Researcher: The target is a bacterial rubrerythrin diiron-binding domain-containing protein: MEKTEKKLLQGLKTAMQAELAGHYFYKNAAEATSDPQGKETFRRMAQEEMGHFKYLQHQYKNLVEKGAYDLERALATNSYRHAAHPIFTREIRKRIKDSHFEISALTIGLKLELDAMRFYRARAEEAEEPEVKAFYQELAEWEEDHYRAFEKELESLKEEYFEANNFVPM

The starting design is a 72-residue minibinder: SIIMSIMMLLFFFFFQNNGVSITFDAEELGISKEELEKLMEDFRKELEKDKGSDEEDLEEAFDEFFDKLIAQ

Structure prediction before any mutation:
């Protein structure tokens, strides 16, 4: 019982660490990009990550204080779907040669979201309670949406970026 | 791995001081500005003591910082 509770708490703590770090990554990305749509997208992602952090923090505290999850509080579902929208305006292509930050942010975001998605899927598979499975599955779906948005945008822009910076594809 | 992603974000917290400060929002975190500033200073000092930054040392420092942050 105590060993199982420690494993559950560590899973929630790792999740909170990932969400908080992601929040500040996106918050800083929003400030750093000059692309107005990119600013909006990163601010929204930062907001979503903070919401996830607060949900996980609630569950962590509830497990510590009461020995159980709060099964009546559900994680919000993803209604926006970042993967259905470009991250940056089309105007970024006019300055793609100098869009070093934006390409870096897509590359870093892609890796972060892939790892988070896999982490949440593993936690969902391990979870015994249906409601806990459900919130980890929902978190995995949130991160998959972010991952697909980054994947699509990076694939769309990367060849153009490398060509503009003196790499010529064969 | 999720550990590698956390380490990359520690890089943003620690190495993004090349003229750009990482800005935590105390109100978002539910703590006072004074408490957050103390936690950030303690975290920065701990990282500076570790001259050879390997993956485990950085992860441990971040984990300690995080424990203090959520204990508020």
């Amino acid at each position: 019982m105590e060993k199982t509770e420690k494993k559950l708490l560590q899973g929630l703590k790792t999740a909170m660490q990932a969400e908080l770090a992601g929040h500040y990554f996106y918050k800083n990305a929003a400030e750093a990009t000059s692309d107005p749509q990119g600013k909006e997208t990163f601010r929204r992602m930062a907001q979503e990550e903070m919401g996830h952090f607060k949900y996980l923090q609630h569950q962590y505290k509830n497990l510590v204080e009461k020995g159980a999850y709060d099964l009546e509080r559900a994680l919000a579902t993803n209604s926006y779907r970042h993967a259905a929208h470009p991250i940056f305006t089309r105007e970024i292509r006019k300055r793609i040669k100098d869009s070093h930050f934006e390409i870096s942010a897509l590359t870093i975001g892609l890796k972060l979201e892939l790892d988070a998605m896999r982490f949440y899927r593993a936690r969902a598979e391990e979870a015994e309670e249906p409601e806990v499975k459900a919130f980890y599955q929902e978190l995995a779906e949130w991160e998959e949406d972010h991952y697909r948005a980054f994947e699509k945008e990076l694939e769309s822009l990367k060849e153009e970026y490398f060509e503009a910076n003196n790499f010529v594809p064969m | 791995s999720i550990i590698m992603s956390i380490m990359m974000l520690l890089f943003f917290f620690f190495f993004q001081n090349n003229g750009v400060s990482i800005t935590f929002d105390a109100e978002e975190l539910g703590i006072s500005k004074e408490e957050l500033e103390k936690l950030m200073e303690d975290f920065r000092k701990e990282l500076e003591k570790d001259k050879g930054s390997d993956e485990e040392d950085l992860e441990e420092a971040f984990d300690e910082f995080f424990d203090k942050l959520i204990a508020q």

How does it sit?

Modeller: Every structure and binding change here is a computational prediction rather than an observation. On the binder's first helix, Ile2 rests against the target's Ala18, Asp115, Ala116 and Phe119. The following loop runs past target Tyr24 and Lys27. On the third helix, Phe66 covers a largely nonpolar patch, while Asp63 and Asp67 form salt bridges with target Lys13.

Researcher: Take Met4→Phe/Phe24→Leu. Met4 has no steady contact, and Phe24 lies against target Tyr24.

Modeller: Expected binding stays about level, so the starting design remains our template for further mutations. Phe4 reaches target Thr14, Ala18 and Phe119, and Leu24 still meets Tyr24. Binder Leu9 and Leu29 lose some packing, which may offset the gains.

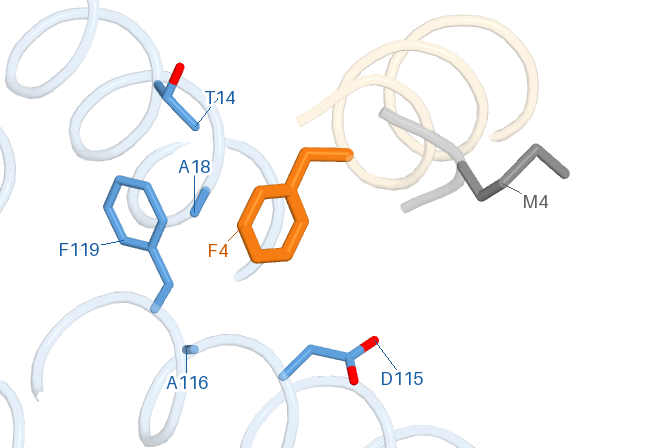
Met4→Phe near target Thr14, Ala18 and Phe119, with the old side chain gray, the new one orange and target residues blue. Only one of the repeated predictions is pictured each time, with dashes for its possible hydrogen bonds; some don't hold up in repeat predictions, and the text doesn't count them.

Researcher: What about Ser5→Ala/Glu28→Phe? Ser5 touches target Leu112 and hydrogen-bonds to Asp115. Glu28 pairs with target Lys27 and hydrogen-bonds to His23 and, through a backbone bond, Lys54.

Modeller: This mutant is expected to be a weaker binder, and it has no reliable pose. Removing both the hydroxyl and the carboxylate plausibly costs polar bonds, but I can't divide the blame.

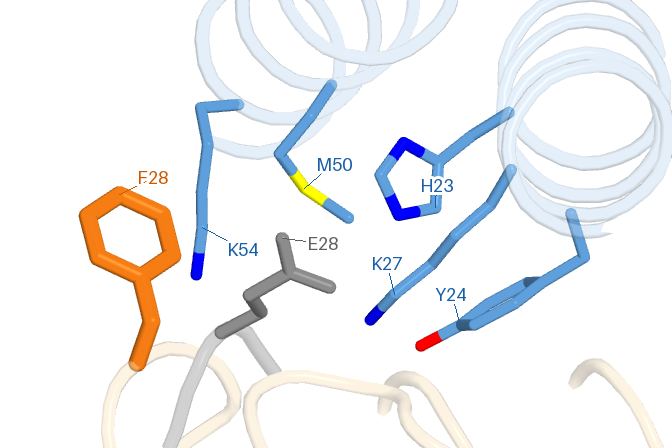
Glu28→Phe laid onto the template's pose, near target His23, Lys27 and Lys54.

Researcher: And Phe12→Met/Glu59→Val? Neither original residue steadily touches the target.

Modeller: We expect a stronger binder, and it becomes the template. The new side chains make no steady contact either. The pose shifts, bringing binder Leu29 against target Phe53 while Leu9 loses packing. The contacts don't really explain the gain.

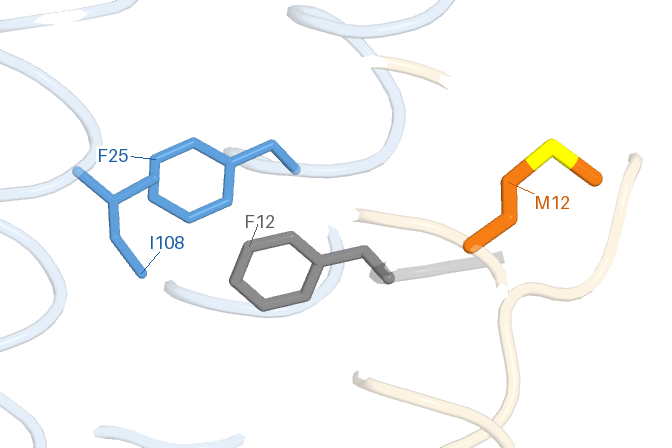
Phe12→Met with target Phe25 and Ile108.

Researcher: Glu37→Lys reverses a charge on the second helix, where Glu37 has no steady target contact.

Modeller: Predicted binding hardly changes, and the template stays. Lys37 is also clear of the target, which probably explains the tolerance. The pose shifts, giving binder Ile2, Ser5 and Ile6 contacts with target Ala18, Asp115 and Gln17 respectively, without evident benefit.

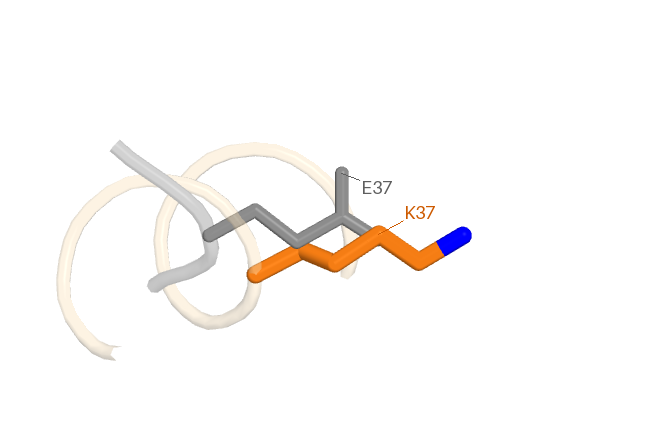
Glu37→Lys, with no target residue close enough to draw.

Researcher: Try Glu28→Asp. In this template Glu28 touches target Met50 and has a backbone hydrogen bond with Lys54.

Modeller: It is expected to bind about as well, so we keep Glu28. Asp28 retains the Met50 contact but not the Lys54 bond, and a shifted pose adds those same first-helix contacts. A shorter acid seems acceptable here.

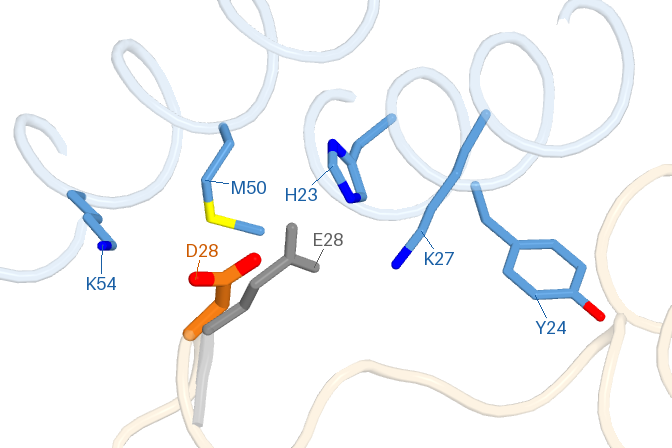
Glu28→Asp near target Lys27, Met50 and Lys54.

Researcher: What does Thr23→Val do? Thr23, in the loop, only grazes target Tyr24.

Modeller: It is expected to be neither a stronger nor a weaker binder, leaving the template unchanged. Val23 grazes Tyr24 too, and the same first-helix contacts appear as the pose shifts. Valine has threonine's shape without the hydroxyl, which apparently contributes little.

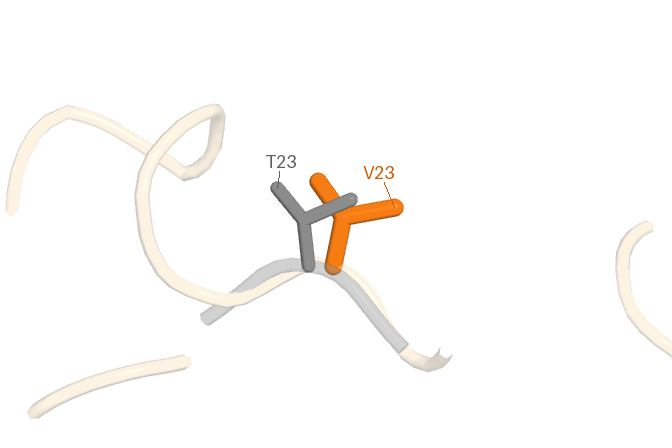
Thr23→Val, with no target residue near enough to show.

Researcher: Consider Ile22→Ser/Asp67→Gln. Ile22 leans on target Tyr24, and Asp67 forms a salt bridge with Lys13.

Modeller: A weaker binder is expected, with no trustworthy placement on the target. Serine offers little surface to an aromatic ring, and neutral glutamine cannot form a salt bridge. Either could be responsible.

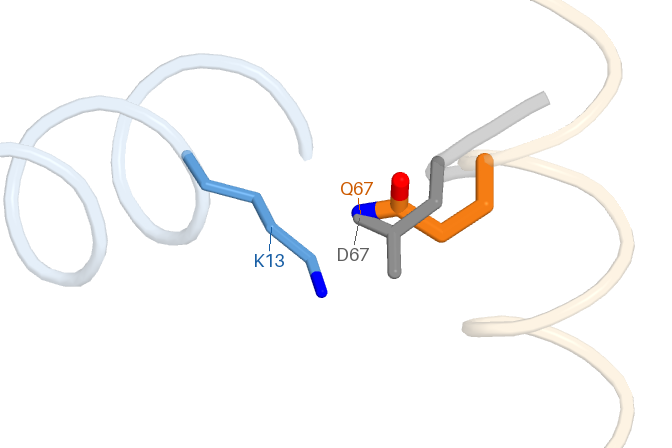
Asp67→Gln beside target Lys13.

Researcher: How about Phe11→Asn/Phe66→Leu? Phe11 brushes target Tyr24, while Phe66 contacts Lys13, Met16, Gln17, Leu20 and Phe53.

Modeller: This one is expected to be a stronger binder, and both mutations enter the template. Asn11 has no steady contact, and Leu66 keeps Met16, Gln17 and Phe53. In the shifted pose, binder Ile2 gains target Ala18, and Ser5 gains Leu112 and Asp115. A smaller residue at 66 may let the first helix settle better, though this pair alone can't establish that.

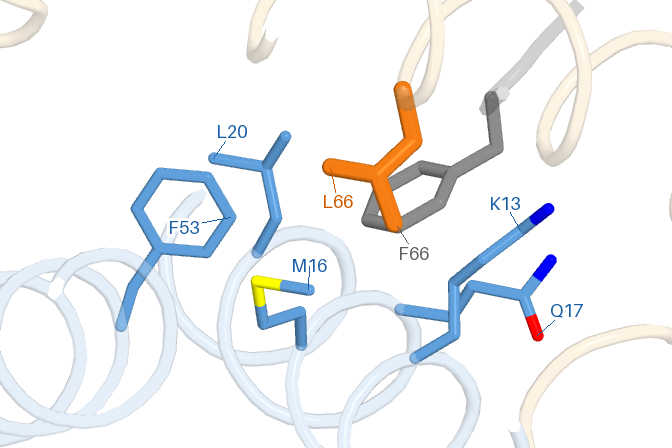
Phe66→Leu with target Lys13, Met16, Gln17, Leu20 and Phe53.

Researcher: And Val20→Met? This loop valine only just reaches target Asn28.

Modeller: The expectation is a stronger binder, so Met20 is carried forward. It lies against target Phe25 and Asn28, and binder Ser21 gains a backbone hydrogen bond with Asn28, although some other loop contacts disappear. Methionine's longer, flexible chain probably reaches a surface that valine cannot.

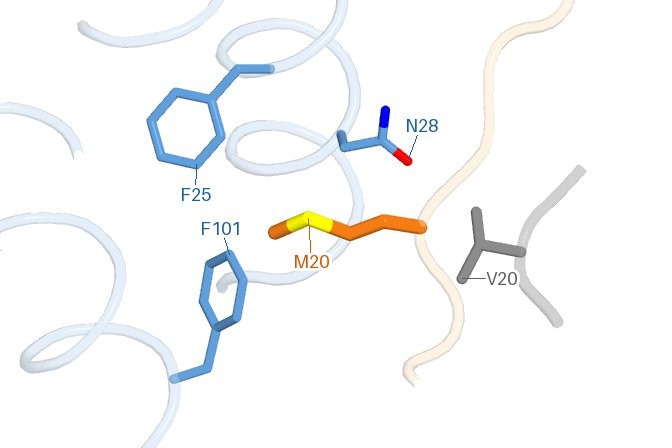
Val20→Met near target Phe25, Asn28 and Phe101, with the old binder laid onto the new pose.

Researcher: What about Phe24→Ile, where Phe24 rests on target Tyr24?

Modeller: That is expected to make a weaker binder, so Phe24 stays. Ile24 still touches Tyr24, but binder Ile2 loses target Asp115 and Ala116, and Asp63 loses packing against Lys13. Leucine was tolerated here alongside Met4→Phe, so a ring may not be essential. Perhaps isoleucine's branching next to the backbone suits this loop poorly.

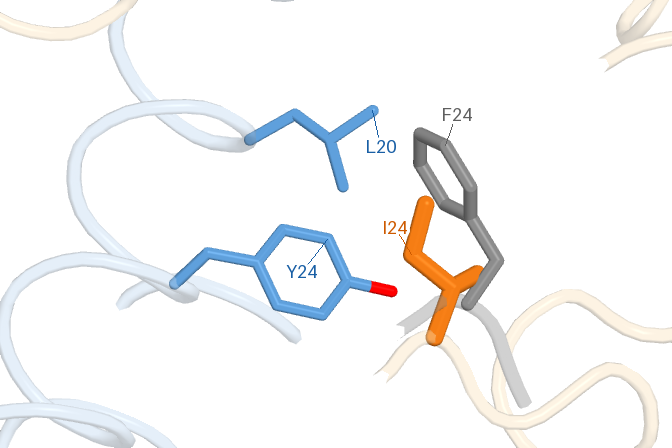
Phe24→Ile with target Leu20 and Tyr24.

Researcher: Take Ile3→Met/Asp63→Glu. Ile3 skims target Thr14, and Asp63 sits against Lys13 in a salt bridge.

Modeller: Here we expect a far weaker binder. Met3 still skims Thr14, while Glu63 loses Lys13 and merely brushes Gln17. The extra carbon likely misplaces the charge, though I can't exclude an effect of Met3.

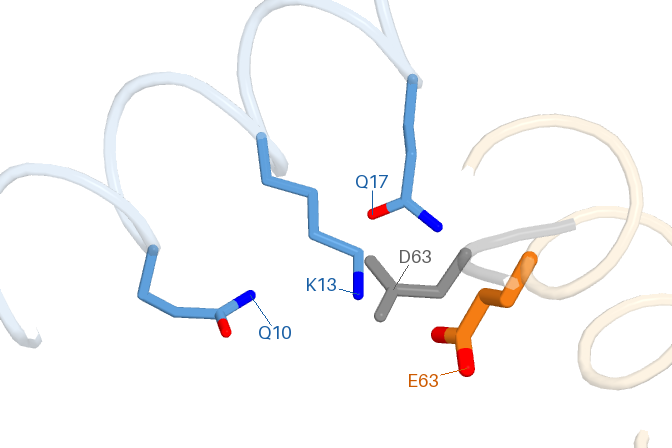
Asp63→Glu near target Gln10, Lys13 and Gln17.

Researcher: And Gly30→Leu/Phe62→Lys? Gly30 hardly touches target Lys54, and Phe62 lies on Gln17 and Leu20.

Modeller: The mutant is expected to be a much weaker binder, and its pose is uncertain. Lysine would put a charge against nonpolar Leu20, and replacing glycine could strain the loop. Either or both may matter.

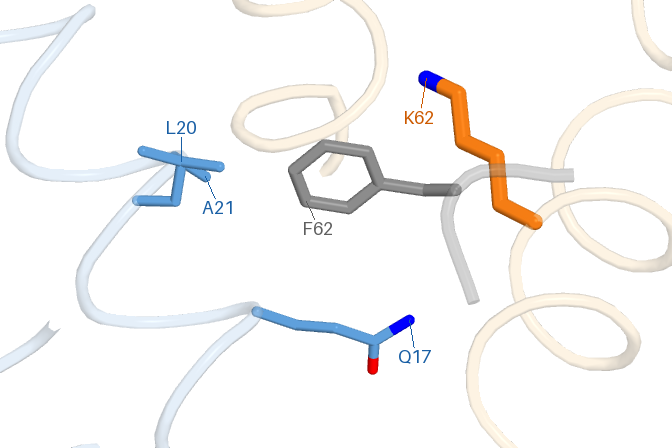
Phe62→Lys laid onto the template's pose, near target Gln17, Leu20 and Ala21.

Researcher: Consider Ile2→Thr/Glu28→Gly. Ile2 contacts target Ala18, Asp115, Ala116 and Phe119. Glu28 currently engages His23, Lys27, Met50 and Lys54.

Modeller: A far weaker binder is expected, with no dependable pose. Threonine is smaller and more polar than Ile2's patch probably prefers, and glycine removes the acid while loosening the loop. Both mutants lacking an acid at 28 are predicted weaker, but each carries another mutation.

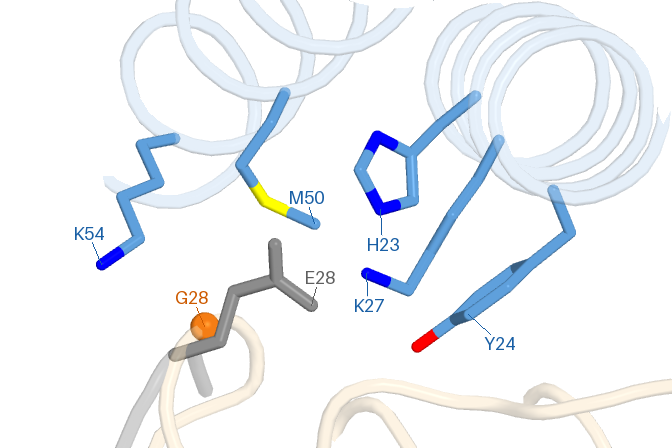
Glu28→Gly near target His23, Lys27, Met50 and Lys54.

Researcher: What does Leu66→Phe do? Leu66 touches target Met16, Gln17 and Phe53.

Modeller: Restoring the ring is expected to give a far weaker binder. Phe66 regains target Lys13 and Leu20, and binder Met8 reaches Leu112. However, Ile2 loses target Asp115 and Ala116, and Met20 loses Phe25. This single mutation shows that the template favors leucine, probably because extra bulk disturbs the fit elsewhere.

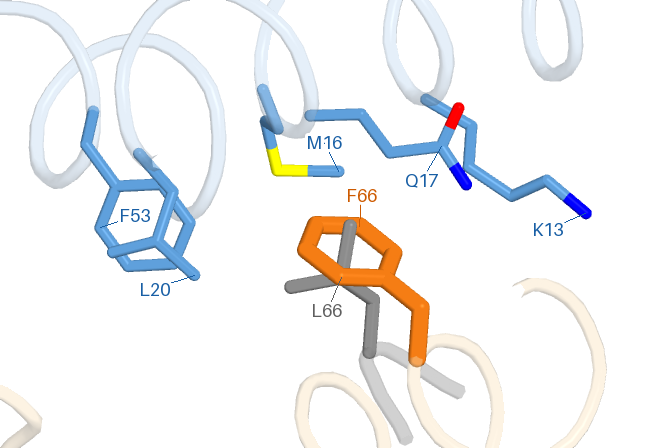
Leu66→Phe with target Lys13, Met16, Gln17, Leu20 and Phe53.

Researcher: How about Ile70→Asn/Gln72→Leu? Ile70 touches target Met16, Tyr60 and Lys61, while Gln72 has no steady contact.

Modeller: It is expected to be a stronger binder and becomes the template. Asn70 keeps Tyr60 and hydrogen-bonds to target Gln57, whereas Leu72 makes no steady contact. An amide may suit this partly polar edge, but neither mutation appears alone.

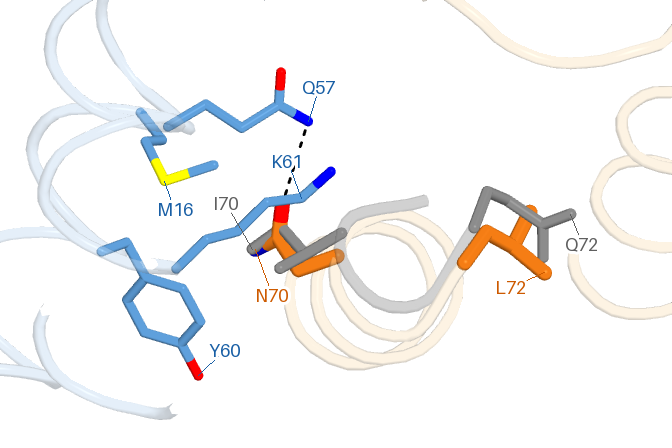
Ile70→Asn/Gln72→Leu with target Met16, Gln57, Tyr60 and Lys61.

Researcher: Which design comes out best overall?

Modeller: That last mutant, carrying Phe11→Asn/Phe12→Met/Val20→Met/Glu59→Val/Phe66→Leu/Ile70→Asn/Gln72→Leu. It is expected to be a far stronger binder than the start, and its interface is confidently predicted. Its sequence is: SIIMSIMMLLNMFFFQNNGMSITFDAEELGISKEELEKLMEDFRKELEKDKGSDEEDLVEAFDEFLDKLNAL

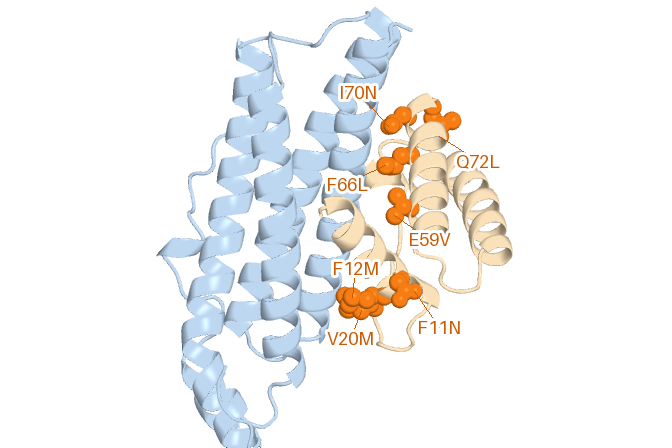
The final complex, with the target pale blue, the binder pale orange and side chains that differ from the start as orange spheres.

Researcher: So what does this target want from a binder?

Modeller: The predictions favor nonpolar side chains of the right size, with well-placed polar groups around them. On the first helix, Ile2 fills the patch by target Ala18 and Phe119, Ser5 hydrogen-bonds to Asp115, and Leu9 and Phe13 meet Ala21 and Phe25. In the loop, they favor a long, flexible Met20 against target Phe25 and Asn28, hydrophobic residues at 22 and 24 against Tyr24, and an acid at 28. On the third helix, they favor Phe62 over target Leu20, Leu66 against Met16 and Phe53, short acids at 63 and 67 facing Lys13, and possibly an amide at 70 for Gln57.

The clearest things to avoid are phenylalanine at 66 and isoleucine at 24. Paired mutations also caution against lengthening Asp63, putting a positive charge at 62, or stripping away the side-chain contacts at 2, 5, 22, 28 and 67. More contacts at one position need not improve predicted binding if the rest of the binder then sits less well.